# Designing a minibinder against GlpE

The target is GlpE, a thiosulfate sulfurtransferase from Gammaproteobacteria. Its surface mixes hydrophobic and polar side chains, so a binder must shield the former from water without leaving the latter short of hydrogen-bond partners. Every structure and every effect on binding described here comes from computation rather than experiment.

Target sequence: MSNWTHITADELLPNITEWNIVDIRDGNAFSQGHIPGAFHLTNDNVYDYIHKHDFTTPLVVVCYVGNSSRGAAEVLSNSGFENVYSLDGGMSFWRSAHPNIIEFQDD

The starting binder, 70 residues long, has no reliably predicted position on the target and serves as the current lead.

Starting sequence: MERYPPLSEAEIQRRLRAVQREFERFAARVRRRYPSDDPERRRIRDELIGRGRALAGARQFELIIRYFPP

Predicted starting complex, target first:
């Protein structure tokens, strides 16, 4: 039944400007470095995100090390998103693979 | 920092009941205003289905984050 798949940091890199990326880590972790253009998906905004987003654009789910992003990918796929990926190794592996491609959130 | 608090079961049920009532009001209005061939009828129905789907997804997301911390 699962409509989501795994994606590696190298496979994601060429698509980061055109695909949707959601980061499910806590706010401090997000502020201290996330993939450029990533949206911070939280319990407070996930309803609006699902209700308002374009289901046809590929969606990549990012966590710390790639575990909970699989469950979140399953949920988002079942919510209507047509092409959902879980980032292998999460933000931990992204920092290792692409240390110069990280965005910070300033207030 | 602390994670965002999950929606309570009571809050989820309140939101689901609100979607159901809106759908019932939609059905009544549709029978009066929008013949079956009117594209606005389909748009309103799809909007209400989308809200219900988003609430179910939000509940499941909360459970994933709670039991599988990121």
């Amino acid at each position: 039944m699962s409509n989501w798949t795994h994606i590696t940091a190298d496979e994601l890199l060429p698509n980061i400007t055109e695909w949707n990326i959601v980061d499910i880590r806590d706010g401090n972790a997000f502020s201290q470095g996330h993939i450029p253009g990533a949206f911070h998906l939280t319990n407070d905004n996930v309803y609006d995100y699902i209700h308002k987003h374009d289901f046809t654009t590929p969606l990549v789910v990012v966590c710390y090390v790639g575990n909970s992003s699989r469950g979140a990918a399953e949920v988002l796929s079942n919510s209507g998103f047509e092409n959902v990926y879980s980032l292998d190794g999460g933000m931990s592996f992204w920092r290792s693979a692409h240390p110069n491609i990280i965005e910070f959130q300033d207030d | 920092m602390e994670r965002y608090p999950p929606l309570s079961e009571a809050e989820i049920q309140r939101r689901l009941r609100a979607v159901q009532r809106e759908f019932e009001r939609f059905a009544a209005r549709v029978r009066r205003r929008y013949p079956s061939d009117d594209p606005e009828r389909r748009r309103i129905r799809d909007e209400l289905i989308g809200r219900g789907r988003a609430l179910a997804g939000a509940r499941q997301f909360e459970l994933i984050i709670r039991y599988f911390p990121p």

## A18P

The binder's A18, in helix 1, has no established contacts. Carrying A18P, the binder is predicted to be weaker than the current lead. It still finds no definite position, and proline may disrupt the helix.

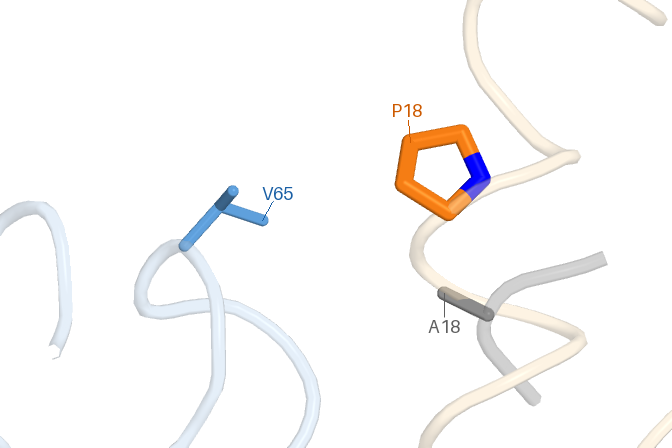
A18P near target V65, with the old binder overlaid on the new pose; old side chains are gray, new ones orange and target residues blue. Only one of the repeated predictions is pictured each time, with dashes for its possible hydrogen bonds; a bond that most other predictions lack is treated as absent in the text.

## Y4H/A54G/F61L

This mutant changes loop residue Y4 and helix 2 residues A54 and F61, none with known partners. With these changes, predicted binding goes down. Docking remains uncertain, so no contact explains the loss.

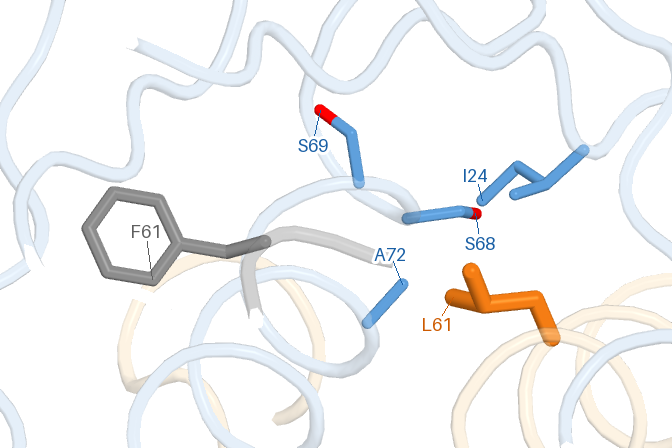
F61L with target I24, S68, S69 and A72, the old binder overlaid on the new pose.

## L16R

L16, in binder helix 1, has no assignable contacts. Between L16R and the current lead, the predicted advantage goes to the lead. The mutant stays unplaced; a charge here may disturb the binder's own packing.

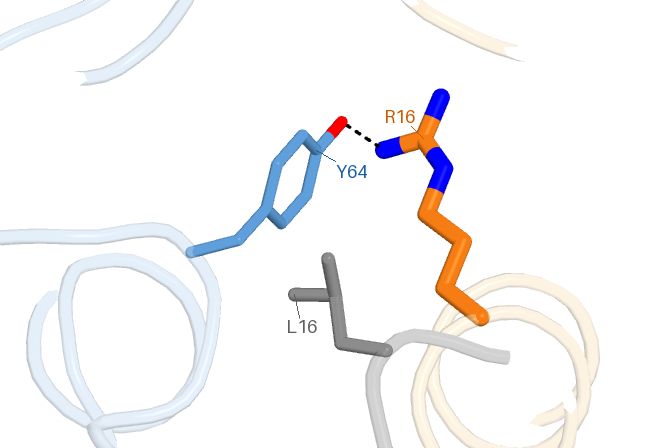
L16R near target Y64, the old binder overlaid on the new pose.

## M1Y/Y4L/P5N

These residues lie in the binder's N-terminal loop, without defined partners. The mutant is expected to be a weaker binder than the current lead. No dependable interface emerges to suggest why.

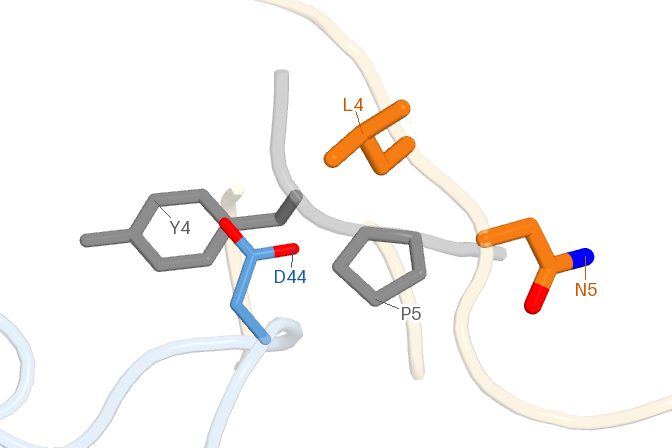
Y4L and P5N near target D44, the old binder overlaid on the new pose.

## P5T/R51V/A58Y

P5 is in the same loop, and R51 and A58 are in helix 2, all without known contacts. Applying these changes lowers expected binding. The binder's position stays unresolved, as does the cause.

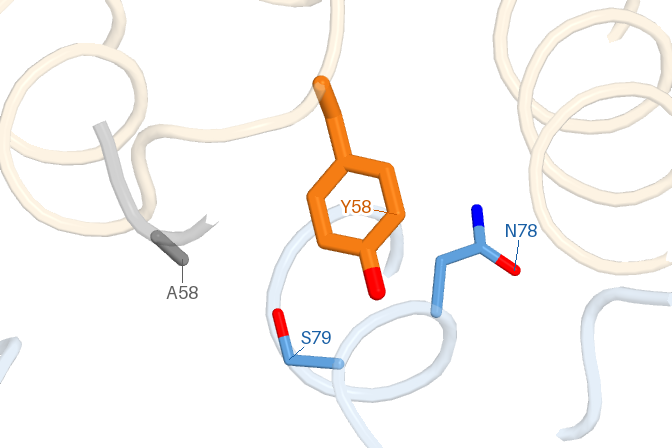
A58Y near target N78 and S79, the old binder overlaid on the new pose.

## G57A

G57 sits in binder helix 2, with no established partner. Against G57A, the current lead holds the predicted edge. Alanine usually stabilizes helices, but it yields no trustworthy placement here.

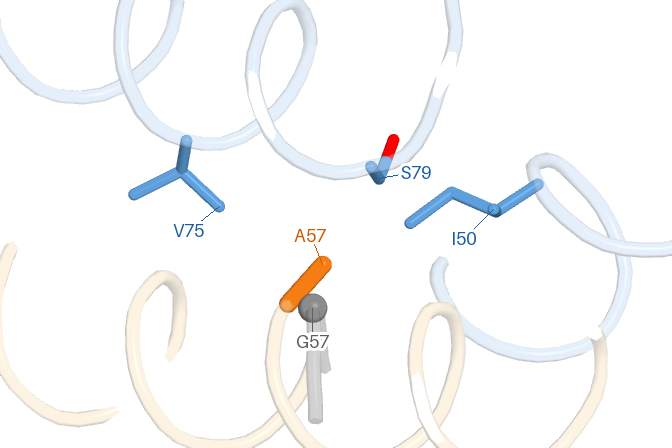
G57A with target I50, V75 and S79.

## Y4K/A54V/Q60Y

Loop residue Y4 and helix 2 residues A54 and Q60 have no defined contacts. Carrying these changes, the binder is predicted to be weaker than the current lead. Its docking is too uncertain to interpret.

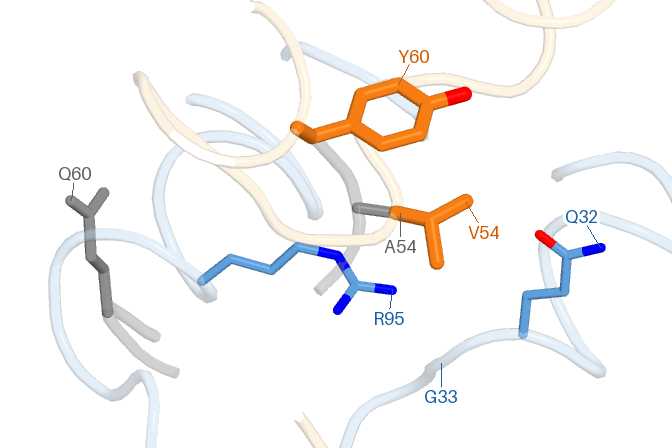
A54V and Q60Y near target Q32, G33 and R95, the old binder overlaid on the new pose.

## L55F

L55, in binder helix 2, also lacks a known partner. If it becomes phenylalanine, predicted binding falls. The larger side chain does not anchor the binder, and the start remains the current lead.

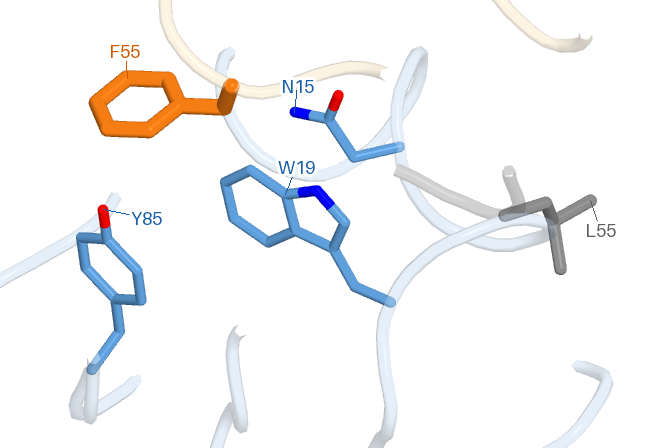
L55F near target N15, W19 and Y85, the old binder overlaid on the new pose.

## Q20E/R41A/P70D

Q20 is in helix 1, R41 in helix 2 and P70 at the binder's C-terminus, none with established contacts. Against the current lead, the mutant has a large predicted advantage, and all three changes carry forward.

The binder now takes a well-defined position. Its D70 rests against target Y64 and forms a backbone-to-backbone hydrogen bond with target N67, while E20 and A41 make no lasting contact. Replacing proline frees a backbone NH and loosens the tail, which may help it fit. The other changes also shift the binder's net charge, so none can take sole credit.

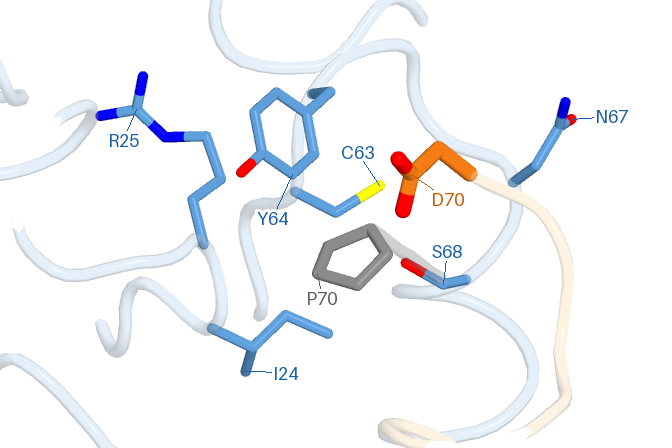
P70D with target I24, R25, C63, Y64, N67 and S68.

## L16F/F61R/D70Y

The binder's L16 grazes target V75, and its D70 meets target Y64 and N67. Its F61 nestles among target I24, L41, T42, V46 and A72. Carrying these changes, the binder is expected to be far weaker than the current lead.

The defined placement is lost. Burying arginine's charge in a largely hydrophobic pocket is a likely cause, though the other changes may contribute.

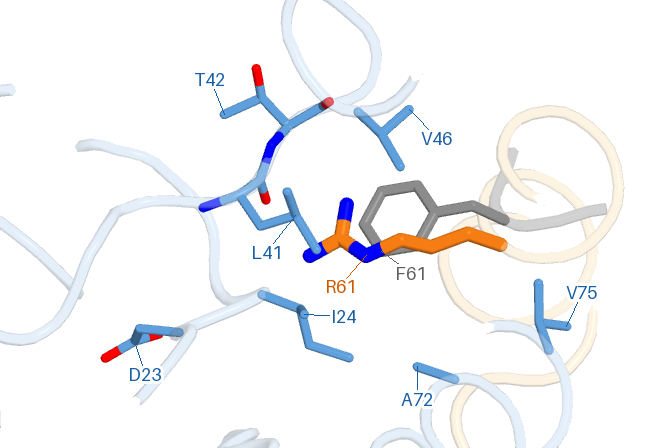
F61R with target I24, L41, T42, V46 and A72, the mutant overlaid on the earlier design's pose.

## F68S

F68, in the binder's C-terminal loop, lies against target N67 and S68. With serine there, predicted binding stays about flat, and the current lead stands. The serine only brushes target S68, suggesting that the ring gains little from this polar edge.

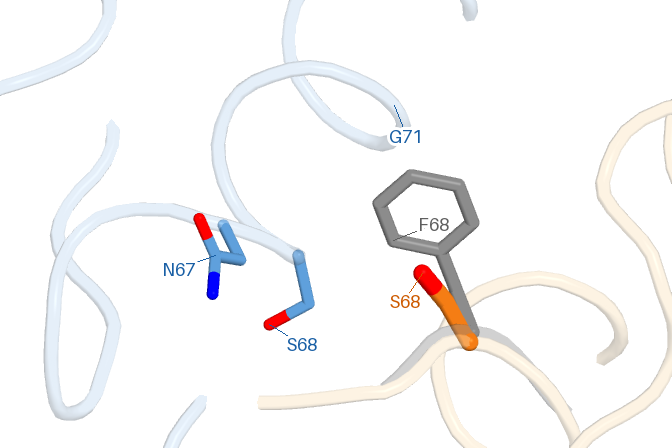
F68S with target N67, S68 and G71.

## E2R

E2, in the binder's N-terminal loop, makes no persistent target contact. E2R and the current lead are roughly tied in predicted binding, so E2 stays. Arginine finds no partner either, which probably explains why reversing the charge matters little.

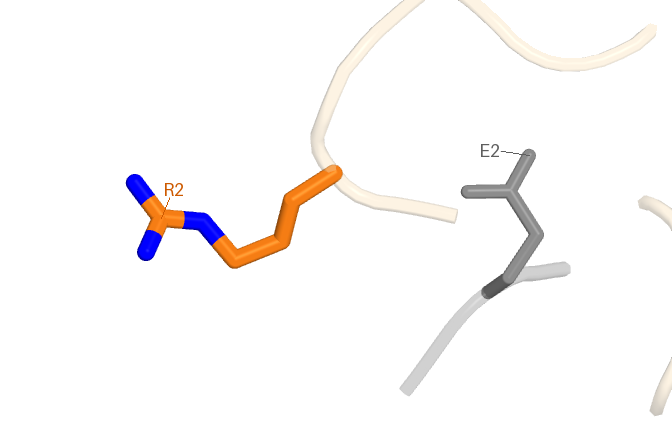
E2R, the old binder overlaid on the new pose, with no target residue close enough to draw.

## I44R

I44, in binder helix 2, does not consistently touch the target. Carrying I44R, the binder is predicted to be stronger, and this mutant becomes the current lead. R44 also stays clear of the target, so contacts do not explain the gain. An effect on the helix or on long-range electrostatics is possible.

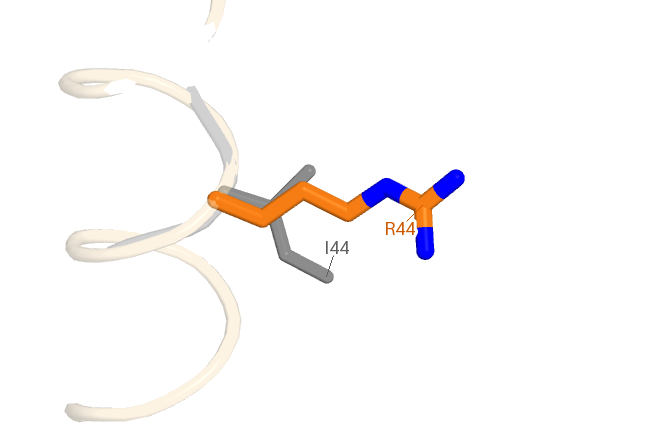
I44R, with no target residue close enough to draw.

## E2R with R44 in place

The binder's E2 still has no regular partner. If E2R is applied to the current lead, expected binding is essentially unchanged, and the change is not kept. R2 again remains out of the interface.

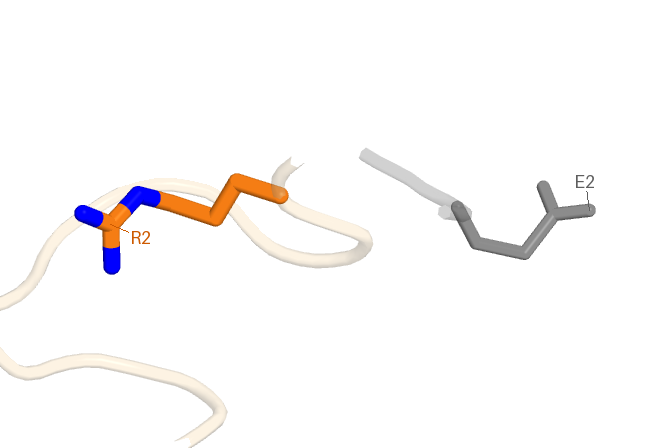
E2R, the old binder overlaid on the new pose, with no target residue near enough to show.

## L16F/R53Q/F61V

The binder's L16 skims target V75, R53 in helix 2 leans on target S79, and F61 occupies the pocket. Compared with this mutant, the current lead has a large predicted advantage.

F16 presses against target V75, and Q53 hydrogen-bonds to the backbone of target N78. V61 touches target V46, V75 and L76, but no longer I24, L41, T42 or A72. Binder A58 gains target V46, while binder I65 loses target I24. Valine seems too short to fill the pocket, and the helix may shift in response. L16F is also suspect, having now appeared in two large predicted losses.

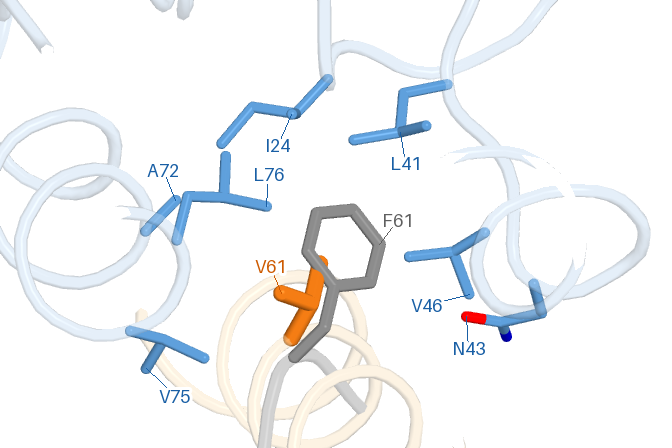
F61V with target I24, L41, V46, A72, V75 and L76.

## E47L/F61L/I64T

In binder helix 2, E47 lightly touches target H51, F61 fills the pocket, and I64 covers target G71, A72 and V75. Carrying these changes, the binder is predicted to be much weaker than the current lead.

L47 has no lasting contact, and T64 retains only target G71. L61 meets target V46, A72, V75 and L76 but misses I24, L41 and T42, while binder A58 again picks up target V46. Leucine apparently lacks the ring's reach, and the smaller, polar threonine probably covers the neighboring surface poorly. Their effects cannot be separated.

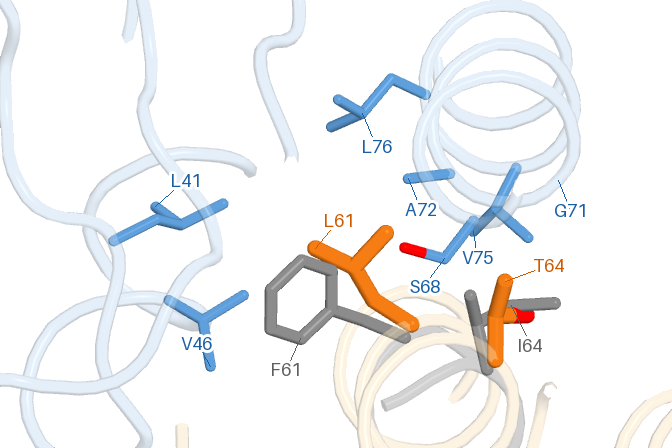
F61L and I64T with target L41, V46, G71, A72, V75 and L76.

## The Q20E/R41A/I44R/P70D design

The best design overall carries Q20E/R41A/I44R/P70D. It is predicted to bind far better than the start, through a confidently modelled interface.

Final sequence: MERYPPLSEAEIQRRLRAVEREFERFAARVRRRYPSDDPEARRRRDELIGRGRALAGARQFELIIRYFPD

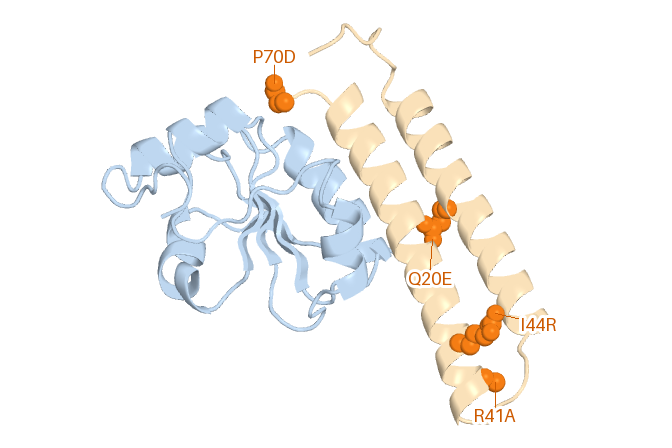
The final complex, with the target pale blue, the binder pale orange and side chains that differ from the start as orange spheres.

## What GlpE asks of a binder

The predictions favor a helix laid across the target's hydrophobic patch, with a large aromatic side chain at binder position 61 reaching target I24, L41, T42, V46 and A72. Beside it, the binder's aliphatic I64 covers target G71, A72 and V75, and its I65 meets target I24. Binder A54, L55 and A58 offer small or aliphatic side chains to target Y47. Polar binder residues line the rim: R51, R53, Q60 and E62 meet target H51, S79, V75 and N43, respectively.

At the tail, the models favor aspartate over proline at binder position 70, though only as part of a combined change. In the final model, its backbone hydrogen bond goes to target S68. Arginine is favored at binder position 44 without direct contact, while positions 2 and 68 tolerate the changes tried.

The predictions argue against charge or reduced bulk at binder position 61, and more tentatively against threonine at 64 or phenylalanine at 16. Every large predicted loss involves replacing F61, although always alongside other changes.